# Substitutions in a minibinder directed at ribonuclease VapC

The target is the bacterial ribonuclease VapC.

Target sequence: MVALLDVNVLVALFDGAHIHHESAHYWFGRRRDAGWATCPLTENGFVRVISSAAYPGRRTTVSDAIDRLRAFSQSGGHVFWEDSVSLRDAALVDPGRIGGAPRVTNVYLLALALRRGGRLATFDRKISRSAVAGAEARHLALIEP

Starting binder sequence: MRLIDALESLLAAYRAAASSDEIRARAERYIGEVPAEDRPLLRRFYRILVPDPKSPNERAYGIWRLQDMIFQVRREER

In silico complex, binder last:
Amino acid sequence: MVALLDVNVLVALFDGAHIHHESAHYWFGRRRDAGWATCPLTENGFVRVISSAAYPGRRTTVSDAIDRLRAFSQSGGHVFWEDSVSLRDAALVDPGRIGGAPRVTNVYLLALALRRGGRLATFDRKISRSAVAGAEARHLALIEP
Amino acid sequence: MRLIDALESLLAAYRAAASSDEIRARAERYIGEVPAEDRPLLRRFYRILVPDPKSPNERAYGIWRLQDMIFQVRREER
């Protein structure tokens, strides 16, 4: 099952000083052959986070973050998922179950992964799975730190 | 031995389709040869090496990891 990599997974993979760097690569190296995905939100989010002046780890420039992401996408097993779902789709997303603003993006990413027949890989254990119609535990790859 | 030279040697081994045993032996030797402050980084990388790259995807992953580590080391030297 193809795994959509959340922003926190991408950051951990790219920053050698990240507290979860080893666990991210351990998980990824063992599961990458099943395929892995990015989407516009995760790519944009990764670049913005790792290039931010407030980033506490090994910060990189916007240009370098994009170049590194491109090289990663060429390392094998990558698929790009266009934004093909909407939070407005009542058949897919129940707004009342999202729980709050910090959960919005993770619910979107889970919905996208479900629509694509894949799963969301993340370190974040607080995902409002019930907000996404048909989402089951198997649609989440919760990476242990 | 400088950390950057160790990483470039490991990258060359991956590109030359060296066996996992050869890559492992180089990594273990280089951990002892780099400055003490660099050993934790190299040891962390070594512990999570991809198994023997028997497929193009596995080899490409190893190459990417080494190139990205080299990039990070070079940026920190500026």

All structures and binding outcomes described here are predicted by computation, and none comes from an experiment.

## The surface around target His25 and Arg32

With p.Tyr61Met, computed binding goes down sharply. Tyr61, in binder helix 4, hydrogen-bonds to target His25 and lies against His25, Phe28, Gly29 and Arg32. The methionine variant has no reliably placed complex, so its contacts cannot be read. A flexible, nonpolar side chain probably cannot replace both the broad ring and its hydroxyl.

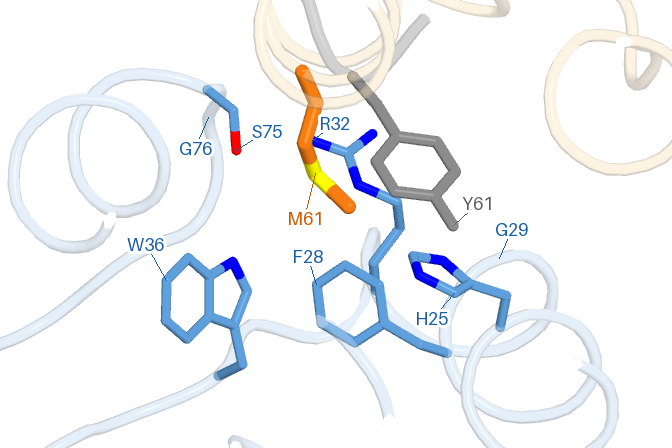
The p.Tyr61Met variant is laid onto the earlier pose near target His25, Phe28, Gly29 and Arg32, with the old side chain gray, the new one orange and target residues blue. Dashes in these pictures mark polar contacts in a single prediction; the discussion ignores those that don't recur across predictions.

The variant p.Pro51Leu + p.Asn57Ser is predicted to bind better and becomes the parent sequence, the design on which further substitutions are made. Binder position 51, in a loop, has no lasting target contact as either residue. In helix 4, Ser57 keeps the backbone hydrogen bond to target Arg32 and adds hydrogen bonds to Arg32 and Asp33. These may outweigh the contacts lost by binder Arg47 and Ile48, although the loop substitution could also contribute.

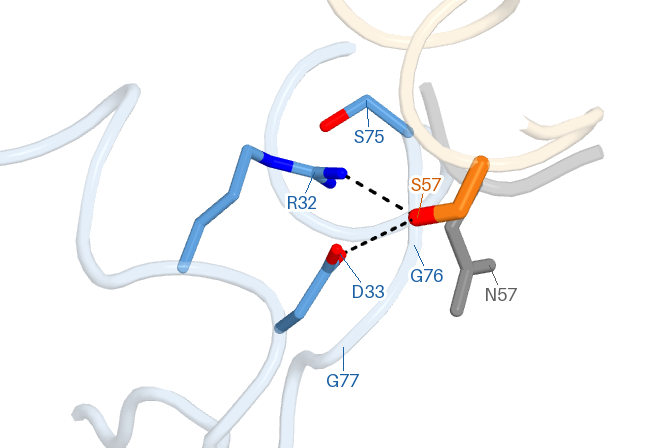
The p.Asn57Ser substitution is shown with target Arg32 and Asp33.

## The face toward target His25 and Arg68

Predicted affinity falls with p.Arg65Asn + p.Gln72Asn, both in helix 4. In the parent sequence, Arg65 hydrogen-bonds to target His25 and rests against it, while Gln72 leans on target Arg68. The shorter asparagines only graze the target, which suggests insufficient reach. Binder Arg44 gains a hydrogen bond to target His21, but binder Arg75 loses its salt bridge to target Asp64.

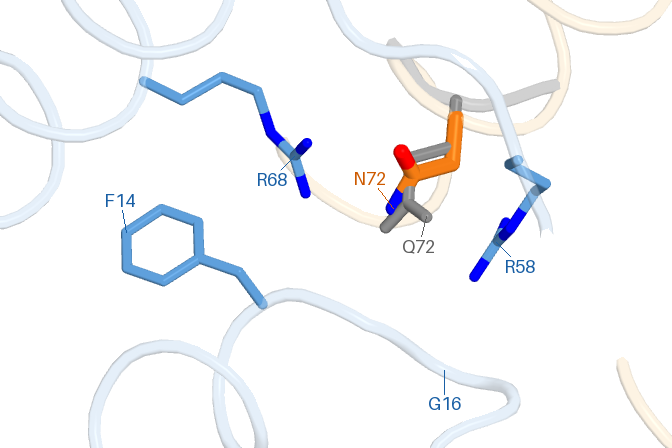
The p.Gln72Asn substitution is shown with target Phe14, Arg58 and Arg68.

The variant p.Phe71His + p.Gln72Tyr is less likely to bind, by the model. Binder His71 meets target Asp64 and Arg68 as phenylalanine does, but with a smaller, more polar ring. Tyr72 lies against target Arg58 instead of Arg68, and binder Tyr61 no longer nestles against target His25. These changes may cost more than the new contacts from binder helix 3 return.

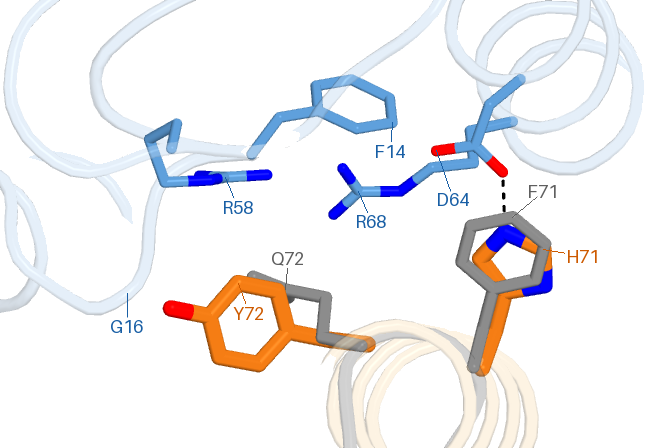
The p.Phe71His + p.Gln72Tyr pair is shown with target Arg58, Asp64 and Arg68.

For p.Arg65His + p.Phe71Gln, computed binding goes down. Binder His65 still sits against target His25 but lacks the hydrogen bond, and Gln71 gives up the phenyl ring's contact with target Asp64 and Arg68. Either loss could be responsible, and a restored salt bridge from binder Arg47 to target Glu22 does not compensate.

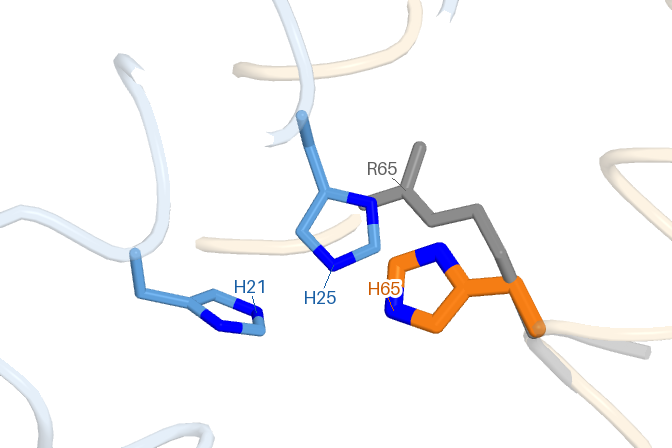
The p.Arg65His substitution is shown with target His21 and His25.

Combining p.Asp68Leu + p.Glu76Arg gives a variant predicted to bind worse. These helix 4 acids form salt bridges in the parent sequence, Asp68 with target Arg68 and Glu76 with target Arg58. Leucine settles against target Phe14 instead, and the new arginine scarcely meets Arg58. Binder Arg75 also trades its bridge to target Asp64 for a place beside the like-charged Arg58. Poorer charge pairing is the likely cost.

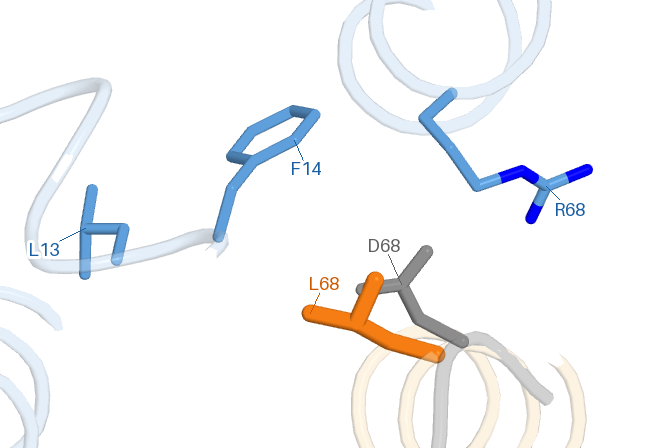
The p.Asp68Leu substitution is shown with target Leu13, Phe14 and Arg68.

## Along the length of binder helix 4

With p.Ser57Tyr + p.Arg65Leu, predicted affinity falls. Binder Tyr57 keeps none of serine's hydrogen bonds to target Arg32 and Asp33, perhaps because it is too bulky for that arrangement. Leu65, whose side chain cannot hydrogen-bond, only brushes target His25. Helix 3 of the binder regains contact with target Glu22 and His25, evidently without making up the difference.

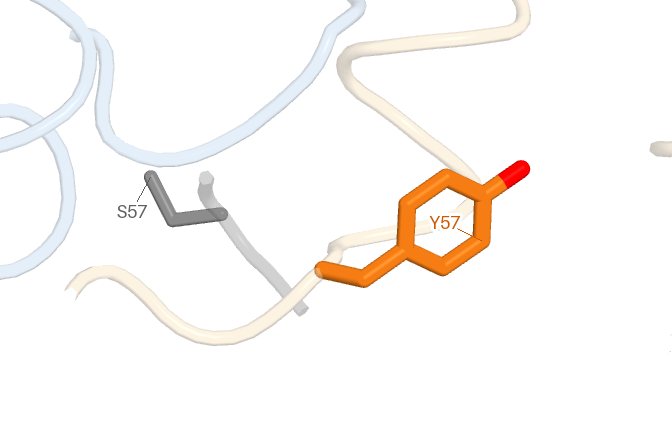
For p.Ser57Tyr, the old binder is laid onto the new pose, with no target residue near enough to be drawn.

The pair p.Ser57Gln + p.Phe71Met leaves the binder far less likely to bind, by the model. Gln57 retains only the backbone hydrogen bond to target Arg32, and Met71 touches target Arg68 but no longer Asp64. Binder Arg65 gains a salt bridge to target Glu22, while binder Arg75 comes close to the like-charged target Arg68. Loosening both ends of the helix together may explain the size of the drop.

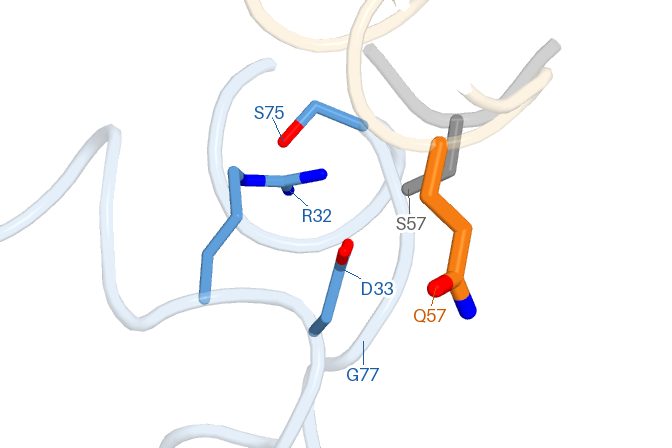
The p.Ser57Gln substitution is shown with target Arg32, Asp33 and Ser75.

Computed binding goes down steeply with p.Tyr61Arg + p.Asp68Pro. No dependable binding arrangement emerges, and both substitutions are plausible causes. Arginine replaces the binder's ring with a positive charge near target Arg32. Proline removes the acid that pairs with target Arg68 and, lacking a backbone amide hydrogen, may distort helix 4.

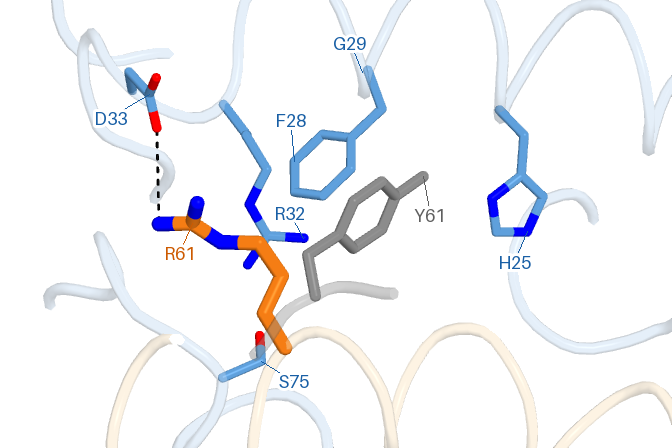
The p.Tyr61Arg substitution is shown with target His25, Phe28, Gly29 and Arg32.

Predicted affinity holds about level with p.Ala60Glu + p.Glu76Gln, and the parent sequence is retained. Binder position 60 only skims target Ser75 as either residue. Gln76 replaces the salt bridge and close packing at target Arg58 with a hydrogen bond, suggesting that a neutral polar partner can suffice there.

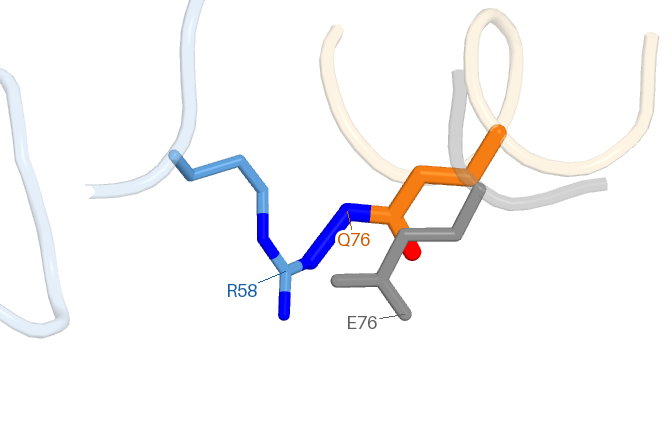
The p.Glu76Gln substitution is shown with target Arg58.

## The supporting helices and the rim near target Gly29

The variant p.Ile4Val + p.Leu41Ile is predicted to bind about as well as the parent sequence and is not carried forward. These conservative substitutions lie in binder helices 1 and 3, and neither position holds a contact with the target before or after.

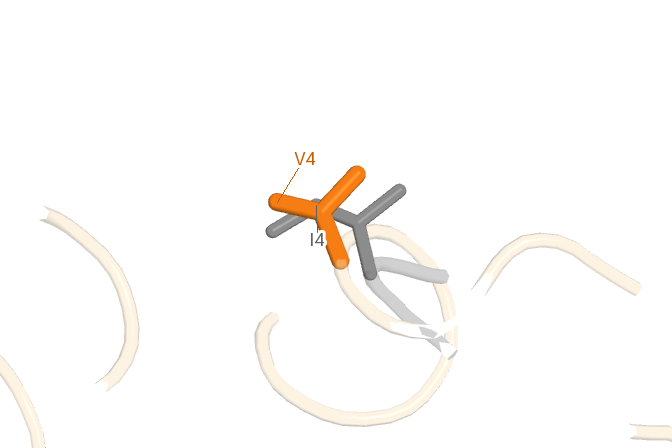
The p.Ile4Val substitution is shown, with no target residue close enough to appear.

With p.Glu58Gln, predicted affinity rises, and this variant becomes the parent sequence. Glu58, early in binder helix 4, makes only glancing contact with target Arg32, whereas glutamine hydrogen-bonds to the backbone of target Gly29. The amide can donate a hydrogen bond, and it removes a charge that lies near target Asp33 in the starting design; either may help. Binder Arg44, Arg47 and Ile48 also gain contacts at target Glu22 and His25, although binder Arg65 loses its hydrogen bond to His25.

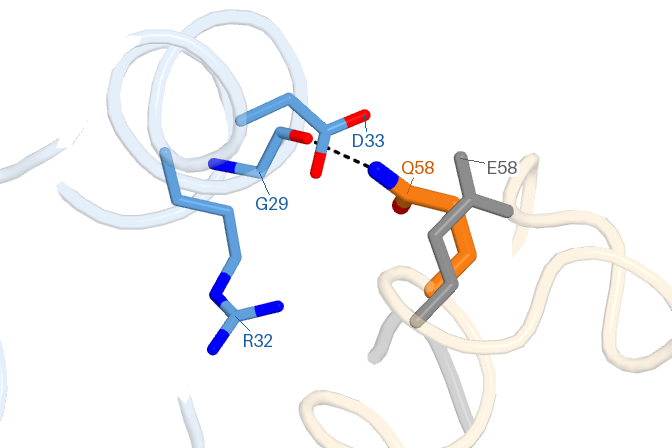
The p.Glu58Gln substitution is shown with target Gly29, Arg32 and Asp33.

## The middle and C-terminal turns of binder helix 4

The variant p.Asp68Pro + p.Gln72Phe is predicted to bind much worse. Both original side chains engage target Arg68, through a salt bridge and close contact respectively, and the variant cannot be placed on the target with confidence. Proline at binder position 68 again accompanies a lost pose, consistent with a disrupted helix, though it is never tested alone.

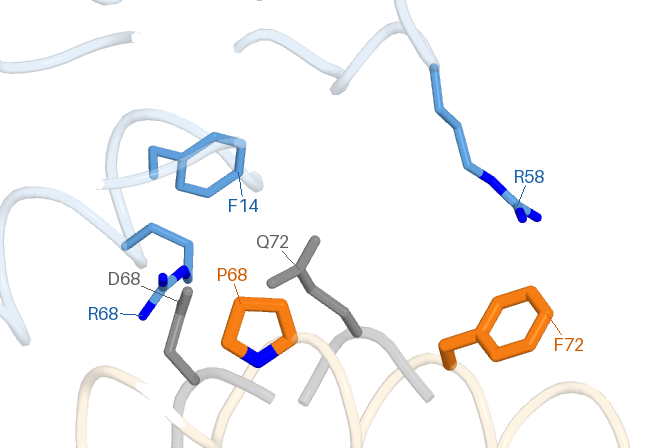
The p.Asp68Pro + p.Gln72Phe pair is shown with target Phe14, Arg58 and Arg68.

With p.Tyr61Gln + p.Glu76Arg, the binder is less likely to bind, by the model. Unlike methionine, Gln61 leaves a defined complex: it hydrogen-bonds to target His25 and the Gly29 backbone and touches Phe28 and Arg32, but lacks the ring's packing against His25 and Gly29. Binder Arg76 turns the salt bridge with target Arg58 into a meeting of like charges, and binder Arg44 and Ile48 lose contacts. Reduced packing and repulsion may both contribute.

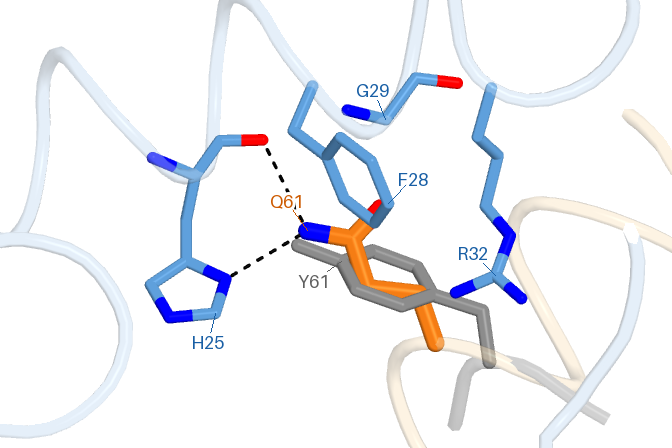
The p.Tyr61Gln substitution is shown with target His25, Phe28, Gly29 and Arg32.

Computed binding goes up with p.Arg65Gln + p.Arg75Gln, and both substitutions enter the parent sequence. Binder Gln65 hydrogen-bonds to target His25, where arginine was only resting against it. Gln75 holds target Asp64 by a hydrogen bond in place of a salt bridge. Less positive charge facing an arginine-rich surface may be favorable, but the contacts explain the gain only partly, since binder Arg44 and Gln58 lose their hydrogen bonds to the target backbone.

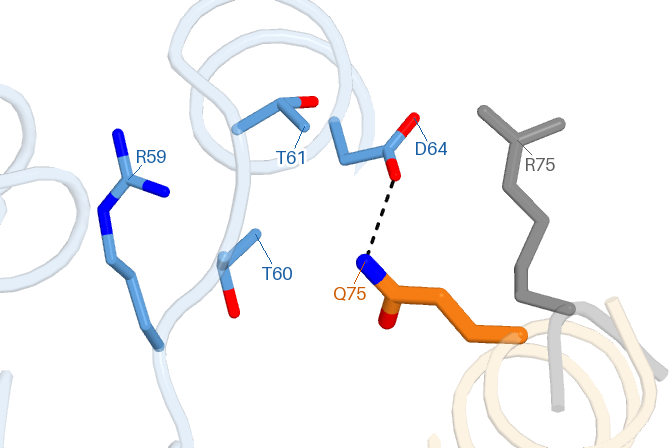
The p.Arg75Gln substitution is shown with target Arg59, Thr60, Thr61 and Asp64.

After p.Gln72Leu, computed binding is essentially unchanged, so the parent sequence stands. Binder Leu72 lies against target Arg68 just as glutamine does, suggesting that this contact depends more on size and reach than on the amide.

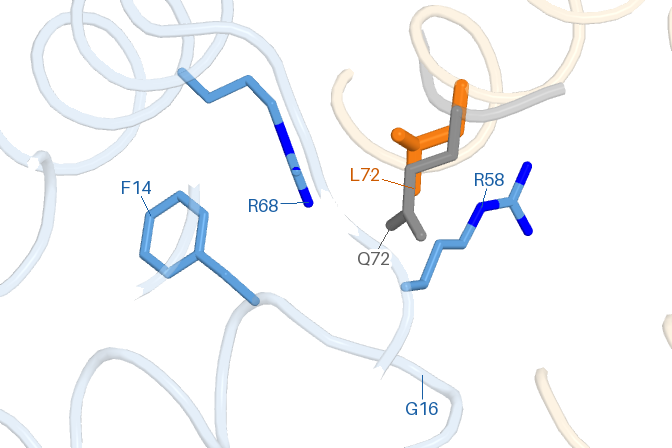
The p.Gln72Leu substitution is shown with target Phe14, Arg58 and Arg68.

## The interface as a whole

The best design carries p.Pro51Leu + p.Asn57Ser + p.Glu58Gln + p.Arg65Gln + p.Arg75Gln. It is predicted to bind far better than the starting design, and its interface is modelled with confidence.

Final binder sequence: MRLIDALESLLAAYRAAASSDEIRARAERYIGEVPAEDRPLLRRFYRILVLDPKSPSQRAYGIWQLQDMIFQVRQEER

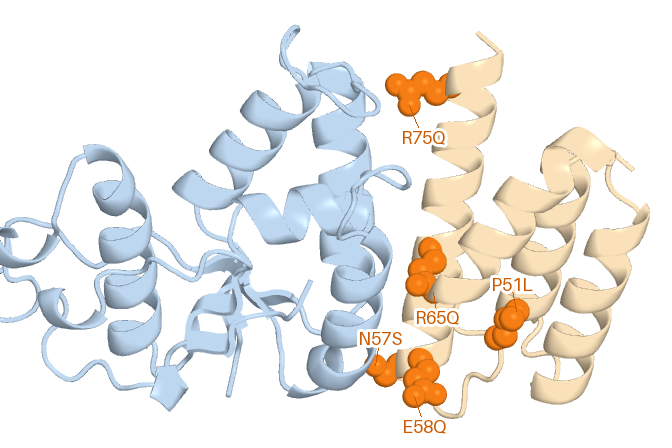
The whole final complex is shown with the target pale blue, the binder pale orange and the side chains that differ from the start as orange spheres.

The predictions favor an unbroken helix 4 with aromatic side chains along its contact face. Binder Tyr61 has the clearest support, offering both a ring and a hydrogen bond to the target surface around His25. Binder Trp64, never substituted, lies against target Phe14, His25, Ala71, Phe72 and Ser75. Binder Phe71 covers target Asp64 and Arg68, and every variant replacing it is predicted to bind worse, though each carries a second substitution. From helix 3, binder Arg47 and Ile48 add contacts at target Glu22 and His25.

Around these rings, the predictions favor neutral polar binder residues: a small serine at 57 for target Arg32 and Asp33, and glutamines at 58, 65 and 75, the last two reaching target His25 and Asp64. The target's arginines are suited by an acid at binder position 68 and by glutamate or glutamine at 76, while 72 accepts glutamine or leucine. The features to avoid, mostly inferred from paired substitutions, are loss of the ring at 61 or 71, bulk at 57, short or nonpolar side chains at 65, proline at 68, and positive charge facing target Arg58.